Interviewer: What is the target, and what is the starting binder?

Designer: The target is an HPt domain-containing protein from Gammaproteobacteria, or possibly one domain of it. HPt domains relay phosphoryl groups in bacterial signalling. The binder is a nanobody, numbered sequentially along the chain shown.

Target: MTNHVDRFQQALTVLAGHGHIKQRLIKAYEDHLDDIDEDELPIAMKQAYADLRQSMHQVTPLNGETPVCASVRKMSPEDACECASHVVVIFGELSRLRDDLAAGLPRSDDDPARVPPFLIKSV

Starting nanobody: QVQLVESGGALVQPGGSLRLSCAASGFTGRIFSERWYRQAPGKEREWVAGMRLIGGATSYEDSVKGRFTISRDDARNTVYLQMNSLKPEDTAVYYCNVMSVRYYWGQGTQVTVSS

Folding the sequences together gives this model.
């Protein structure tokens, strides 16, 4: 199953670099995230990615610029930082999901998960 | 310490209404968005509605559009889900979700729509 965690990690490497936040955000998103198929993401992450994509495509481009460039150009610095923080949050959650699957755990480490009601009836 | 406490889940007849609440406390970082998810027995958790704090944009899953409304009371740091015209297929545990430095989840509140 495709998790795309490596794409988000690559985007974070760009975001952790130097340069202005808007330039880093444009490059990180265009190079690594823009072509992700939402249907390939875990259900819990589909809307988080869709929200990020909407923010990165909300402005109609002019004169050959990309939608991402147009949209980030119109952001406040605070909005750009929020988009970058979206990438961090999605990466963290995708990483946890990958680690849980590799370890064979049902969800995550124990306490946040409850036994689903239908499993209780079996015992 | 971060806490999310959902409330308002109940048994209700088809066509009825409920308002769910999610009270948030203990956040020291910026909150970027608040969402509602639901999980029916034997099914995967699905997104229902969301609100971004910057800009206030709301969004809804297609099957609940026009019936459910997400809103926020900033003074009480509480997010609501108003659910109208409830159907048996809306039966699920409803979870509050907050995106901040990571995702935080509430314990869930049970909504049952049955005659």
């Amino acid at each position: 199953m495709t998790n795309h965690v490596d794409r988000f990690q690559q985007a974070l490497t760009v975001l952790a670099g130097h340069g202005h936040i808007k330039q880093r955000l444009i490059k990180a998103y265009e190079d690594h995230l823009d072509d992700i198929d939402e249907d390939e993401l875990p259900i819990a992450m589909k809307q988080a990615y869709a929200d990020l994509r909407q923010s990165m495509h909300q402005v109609t481009p002019l004169n050959g610029e990309t939608p991402v460039c147009a949209s980030v150009r119109k952001m406040s610095p605070e909005d750009a930082c929020e988009c970058a923080s979206h990438v961090v949050v999605i990466f963290g959650e995708l990483s946890r999901l990958r680690d849980d699957l590799a370890a064979g755990l049902p969800r995550s480490d124990d306490d946040p998960a409850r036994v689903p009601p239908f499993l209780i009836k079996s015992v | 310490q971060v806490q999310l406490v959902e409330s308002g889940g109940a048994l209700v007849q088809p066509g009825g209404s409920l308002r769910l609440s999610c009270a948030a406390s203990g956040f020291t970082g910026r909150i970027f968005s608040e969402r509602w998810y639901r999980q029916a027995p034997g099914k995967e958790r699905e997104w229902v509605a969301g609100m971004r704090l910057i800009g206030g944009a709301t969004s809804y899953e297609d099957s609940v559009k026009g019936r459910f409304t997400i809103s926020r009371d900033d003074a009480r740091n509480t997010v609501y889900l108003q659910m109208n015209s409830l159907k048996p297929e809306d039966t699920a545990v409803y979870y509050c979700n907050v995106m901040s430095v990571r995702y935080y989840w509430g314990q869930g509140t049970q909504v049952t729509v049955s005659s």

Interviewer: How does the starting design sit on the target?

Designer: That is unclear, because the model gives it no pose worth trusting, so I can't assign it any contacts. Poses and binding changes alike are computed, by a model that scores predicted interfaces, and nothing here is measured.

Interviewer: The first mutant has one change in CDR2, I to R at position 54. What happens?

Designer: A predicted gain, so R54 joins the parent. A trusted pose now appears, with R54 lying against the target's E78 and D79 and forming salt bridges with the target's D79 and E82. I54's contacts are unknown, but a positive charge plausibly suits this acidic patch better than a greasy side chain.

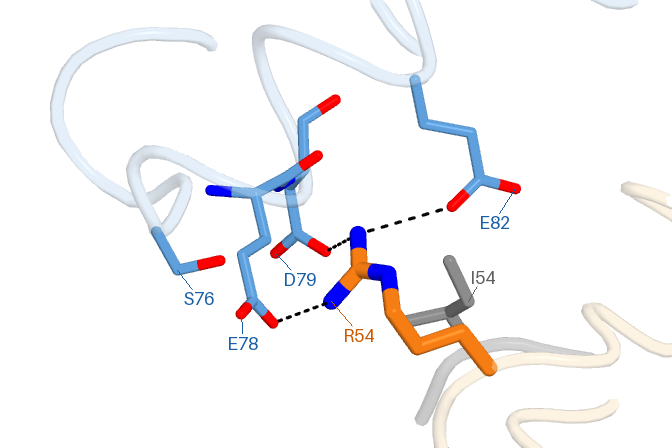
I to R at position 54, with the old binder laid onto the new pose; the old side chain is gray, the new one orange, and target residues S76, E78, D79 and E82 blue. These views use one predicted model apiece and draw its polar contacts as dashes; a bond that most other predictions lack is treated as absent in the text.

Interviewer: Next, R to H at position 35 in CDR1, together with R to H at position 52 in CDR2. How does that mutant do?

Designer: No real predicted change, and the parent stays. R35 has a salt bridge with the target's D51, while H35 only grazes D51 and Q47. R52 bridges the target's D79 and E82, while H52 rests on D51 instead. Binder W105 also gains contact with the target's A44, which may offset the weaker charge pairing.

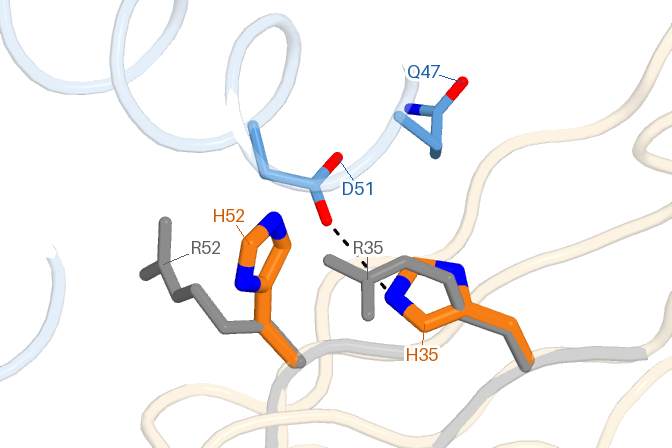
R to H at positions 35 and 52, with the old binder laid onto the new pose and target residues Q47 and D51 drawn.

Interviewer: The same two positions again: R to L at position 35 and R to P at position 52.

Designer: This one is a predicted loss, and neither change is kept. The mutant has no reliable pose, so its new contacts are unknown. Neither L nor P carries a charge to pair with the target's D51, D79 or E82, which may contribute, but the two changes can't be separated.

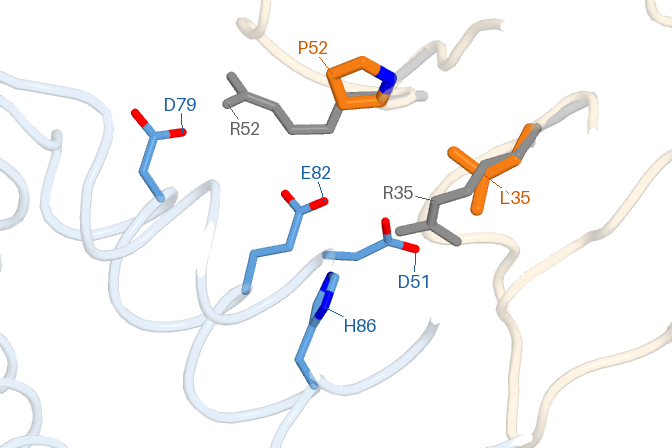
R to L at position 35 and R to P at position 52, laid onto the earlier design's pose, with target residues D51, D79, E82 and H86 drawn.

Interviewer: What about R to K at position 35, which keeps the charge, with Y to I at position 104 in CDR3?

Designer: A large predicted loss; the parent stands. In the parent, R35 pairs with the target's D51, and Y104 lies against the target's P112 and A113. The model can't place this mutant dependably. Since K keeps the positive charge, losing the aromatic Y104 may matter more, though nothing here isolates it.

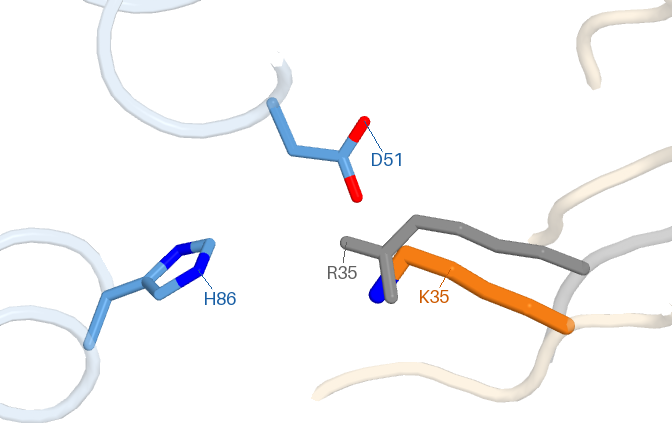
R to K at position 35, with target residues D51 and H86 drawn.

Interviewer: Staying in CDR3, the next mutant combines R to Y at position 102 with Y to H at position 103.

Designer: Predicted binding drops heavily, so both changes are discarded. R102 forms a salt bridge with the target's E93 and touches its A113 and R96, the latter a like charge. Y103 sits on the target's M45 and A48. The new contacts can't be read, but Y102 has no charge to offer E93, a plausible part of the loss.

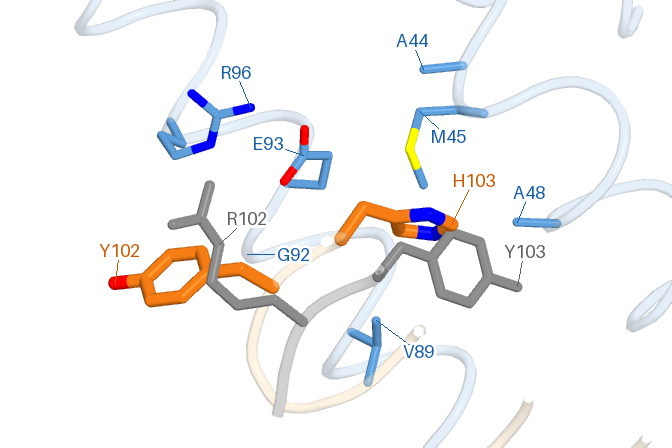
R to Y at position 102 and Y to H at position 103, with target residues A44, M45, A48, V89, G92, E93 and R96 drawn.

Interviewer: Now R to Y at position 30 in CDR1, and R to S at position 52.

Designer: The result is a predicted loss, and the parent is unchanged. R30 makes only slight contact with the target's E82, while R52 has its salt bridges to D79 and E82. No firm pose exists for the mutant. Uncharged S52 can't replace those bridges, but the H52 mutant lost them at no predicted cost, so the cause stays open.

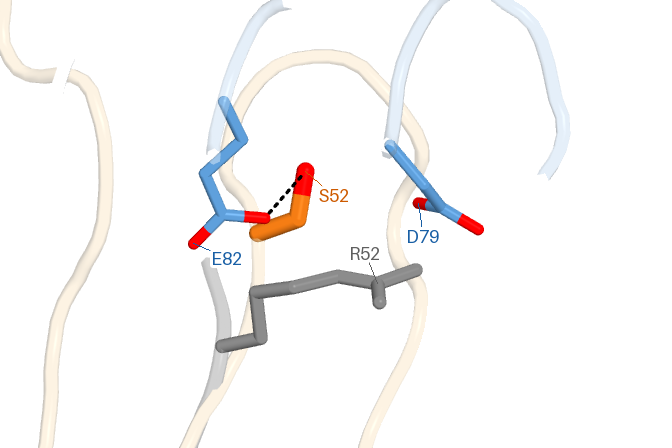
R to S at position 52, with target residues D79 and E82 drawn.

Interviewer: And R to F at position 30 with M to Q at position 99, in CDR3?

Designer: A large predicted loss, so neither is carried forward. M99 nestles against the target's H86 and V89; R30 has just its light touch on E82. The mutant's contacts are unresolved. Polar Q is probably a poorer match for V89 than greasy M, although F30 could share the blame.

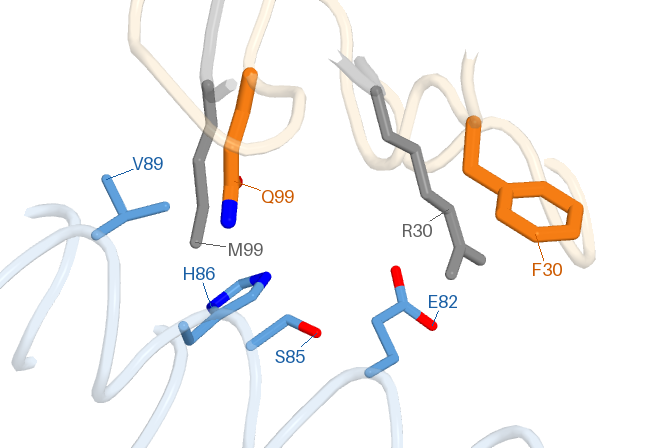
R to F at position 30 and M to Q at position 99, with target residues E82, S85, H86 and V89 drawn.

Interviewer: The next pair is F to K at position 32 in CDR1 and R to N at position 52.

Designer: Predicted binding holds level, and the parent stays. F32 rests on the target's E82 and S85; K32 keeps both contacts and adds a salt bridge with E82. N52 loses R52's bridges and has no lasting contact. The pose shifts: binder Y37 and W105 gain the target's A44, while Y95 loses F118. The new charge pair at position 32 may compensate for the one lost at 52.

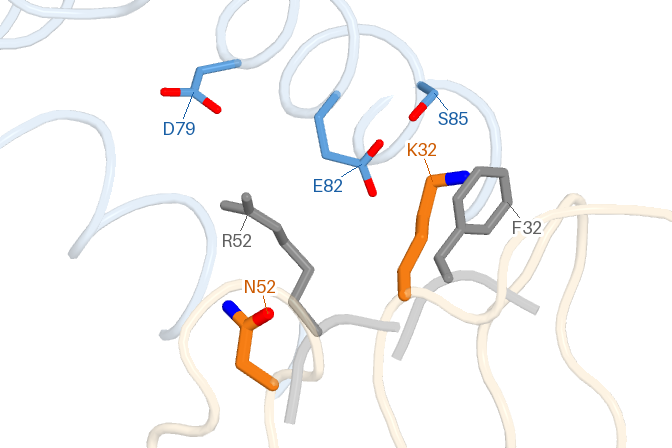
F to K at position 32 and R to N at position 52, with target residues D79, E82 and S85 drawn.

Interviewer: Back to CDR3, with V to Y at position 101 and R to Y at position 102.

Designer: Another large predicted loss, and the parent remains. V101 only brushes the target's V89, whereas R102 pairs with E93. The mutant has no dependable pose. Losing the charge opposite E93 is again a plausible factor, but bulky Y101 arrives at the same time.

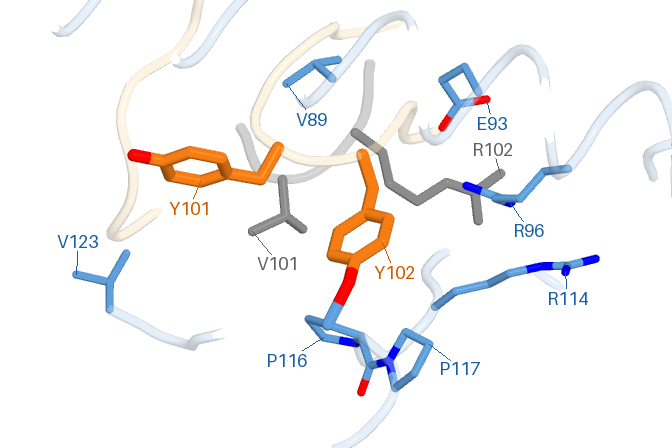
V to Y at position 101 and R to Y at position 102, with target residues V89, E93, R96, R114, P116, P117 and V123 drawn.

Interviewer: How about R to N at position 30 with S to D at position 100, the latter in CDR3?

Designer: It brings a predicted loss, and both changes are dropped. R30 and S100 have only slight contacts in the parent, with the target's E82 and V89 respectively. With no credible pose for the mutant, the contacts don't explain the result. D100 does add a negative charge near an acidic surface, which may be unwelcome.

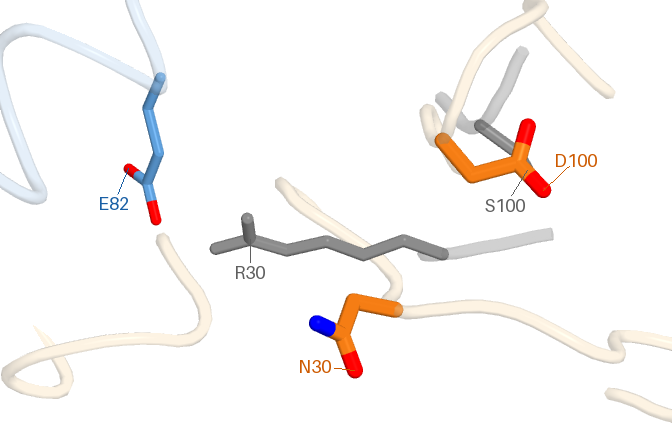
R to N at position 30 and S to D at position 100, with target residue E82 drawn.

Interviewer: Then a single change, S to N at position 100.

Designer: Alone, it gives a predicted loss, so S100 stays. S100 merely skims the target's V89, and the mutant can't be placed with confidence. N is larger than S, so crowding is possible, but the contacts don't settle it.

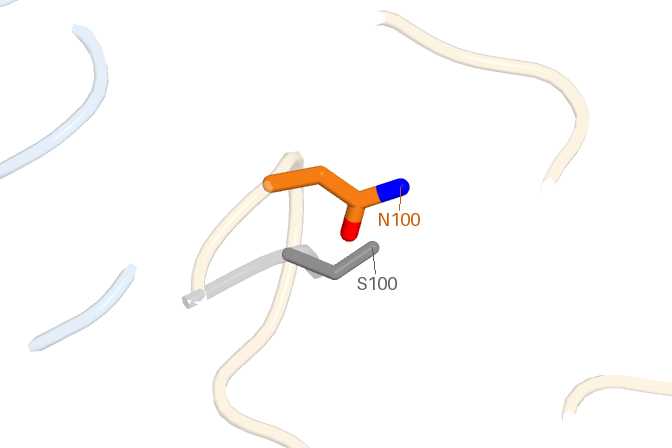
S to N at position 100, with no target residue close enough to be drawn.

Interviewer: Two more CDR3 changes come together: V to I at position 101 and Y to L at position 103.

Designer: A large predicted gain, and both enter the parent. I101 still only brushes the target's V89. Y103 touched M45 and A48; L103 reaches A44, M45, V89 and E93, and its backbone hydrogen-bonds to E93. Binder R35 also gains Q47, and W105 gains A44. A compact aliphatic side chain at 103 seems to suit this largely greasy patch, though the pair was not split.

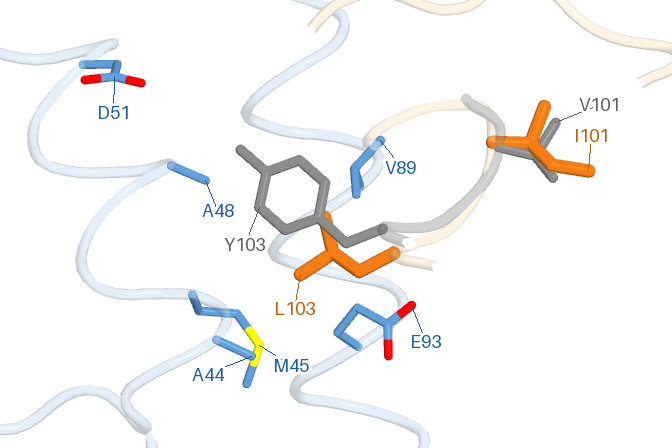
V to I at position 101 and Y to L at position 103, with target residues A44, M45, A48, D51, V89 and E93 drawn.

Interviewer: On that new parent, R to Y at position 52 and S to H at position 100.

Designer: There is a predicted loss, and the parent keeps R52 and S100. Y52 swaps the salt bridges with the target's D79 and E82 for contact with D51. H100 still just grazes V89. The pose moves, and binder R54 loses its bridge to E82. Weaker charge pairing with the acidic patch may be the reason.

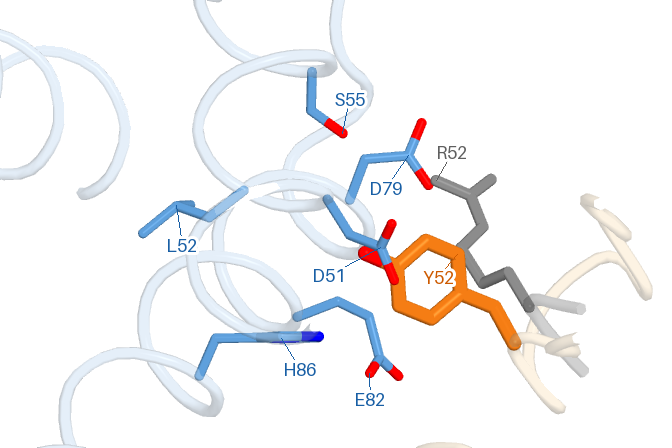
R to Y at position 52, with target residues D51, L52, S55, D79, E82 and H86 drawn.

Interviewer: What does R to L at position 54 do by itself?

Designer: Predicted binding is essentially unchanged, and R54 stays. L54 gives up the salt bridges with the target's D79 and E82 but still lies along E78, D79 and E82. Those remaining contacts may make up for the lost charge in this parent.

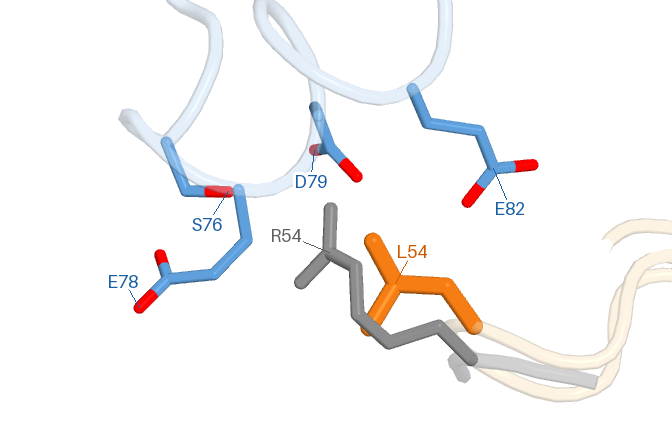
R to L at position 54, with target residues S76, E78, D79 and E82 drawn.

Interviewer: Now F to L at position 32 with L to I at position 103.

Designer: A predicted gain, and both changes are adopted. L32 keeps F32's contacts with the target's E82 and S85 and adds H86. I103 retains all of L103's contacts, including the backbone hydrogen bond to E93. The pose shifts, and R54 loses its bridge to E82. A smaller side chain at 32 may fit better, but the gain can't be assigned to either change.

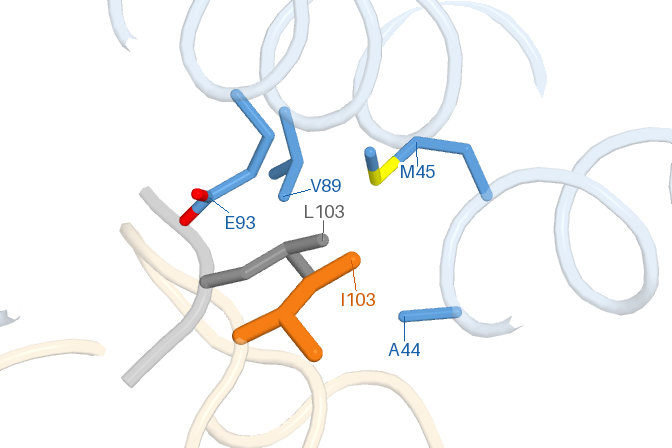
L to I at position 103, with target residues A44, M45, V89 and E93 drawn.

Interviewer: And L to M at position 32?

Designer: No meaningful predicted difference, so L32 remains. M32 holds on to the target's E82 and S85 and trades H86 for V89. Both side chains are greasy and similar in size, which fits the even result.

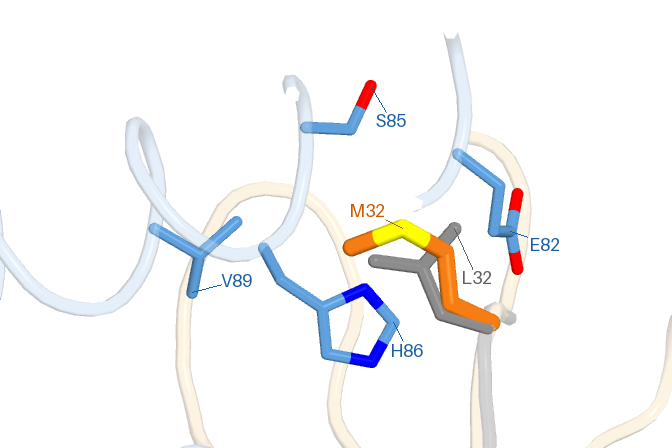
L to M at position 32, with target residues E82, S85, H86 and V89 drawn.

Interviewer: Next, R to S at position 30 and S to R at position 100.

Designer: That mutant shows a predicted loss, and the parent holds. In the current parent R30 has a salt bridge with the target's E82; S30 has no steady contact. R100 still only skims V89. The lost bridge or the bulkier residue at 100 could be responsible.

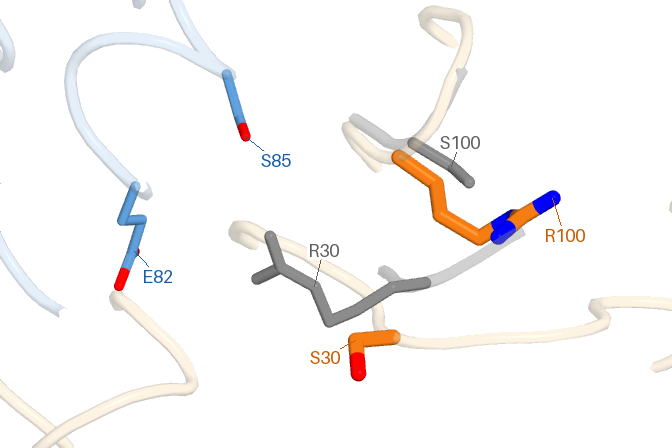
R to S at position 30 and S to R at position 100, with target residues E82 and S85 drawn.

Interviewer: R to D at position 30, alone, reverses the charge. What then?

Designer: Predicted binding stays about even, and R30 is kept. D30 loses the bridge to the target's E82 and finds no stable partner. Position 30 may simply be exposed enough to tolerate this, so its bridge looks dispensable.

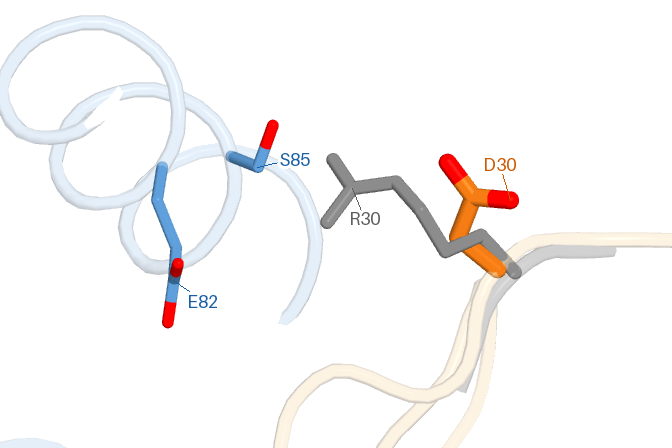
R to D at position 30, with target residues E82 and S85 drawn.

Interviewer: And L to Y at position 32 with R to L at position 35?

Designer: A predicted loss, and neither is taken up. Y32 keeps the target's E82 and S85, with a hydrogen bond to S85, but loses H86. R35 contacts Q47 and A48 and bridges D51; L35 keeps only Q47. The pose also shifts. Losing the charge pair with D51 may hurt, though Y32 could contribute.

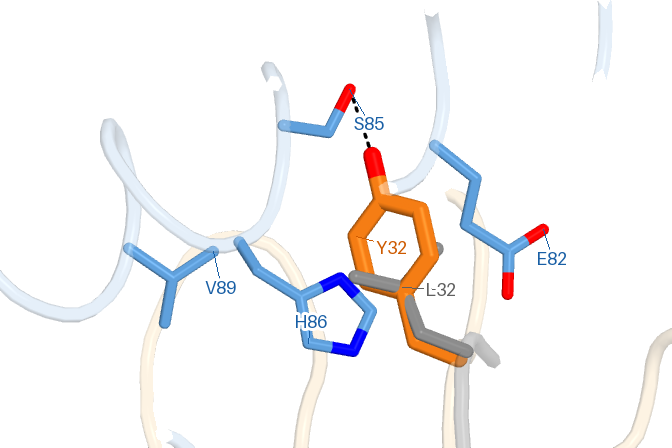
L to Y at position 32, with target residues E82, S85, H86 and V89 drawn.

Interviewer: Which design finishes best?

Designer: The parent with L32, R54, I101 and I103, a large predicted gain over the start and now with a confident modelled interface.

Final nanobody: QVQLVESGGALVQPGGSLRLSCAASGFTGRILSERWYRQAPGKEREWVAGMRLRGGATSYEDSVKGRFTISRDDARNTVYLQMNSLKPEDTAVYYCNVMSIRIYWGQGTQVTVSS

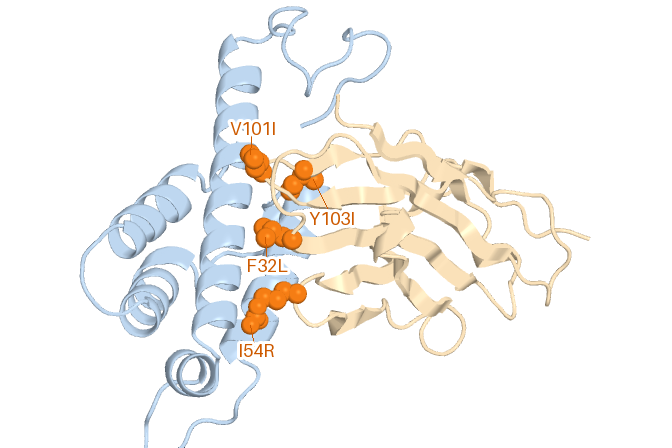
The whole final complex, with the target pale blue, the binder pale orange, and the side chains that differ from the start as orange spheres.

Interviewer: So what does this target want from a binder?

Designer: The predictions favor a greasy centre ringed by positive charge. At the centre, position 103 does best with a compact aliphatic residue: L and then I each arrive with gains, though always alongside another change. I103 covers the target's A44, M45, V89 and E93, and M99 supports it against A48, H86 and V89. Replacing M99 with polar Q came with a large loss, in company with F30. Position 32 accepts L or M equally.

Around that, R102 faces the target's E93, and both mutants with Y there lose heavily, though each carries a second change. R35 faces D51: its L and K mutants lose, yet H, paired with H52, costs nothing, so R is the safer choice rather than a proven need. R54 serves the acidic stretch at E78 and D79, where L is also tolerated in the later parent. R30 and R52 can each lose their bridges without a predicted cost in some mutants.

What to avoid is clearest at position 100. N alone brings a loss, and D, H and R also appear only in losing mutants, so small S is best left in place.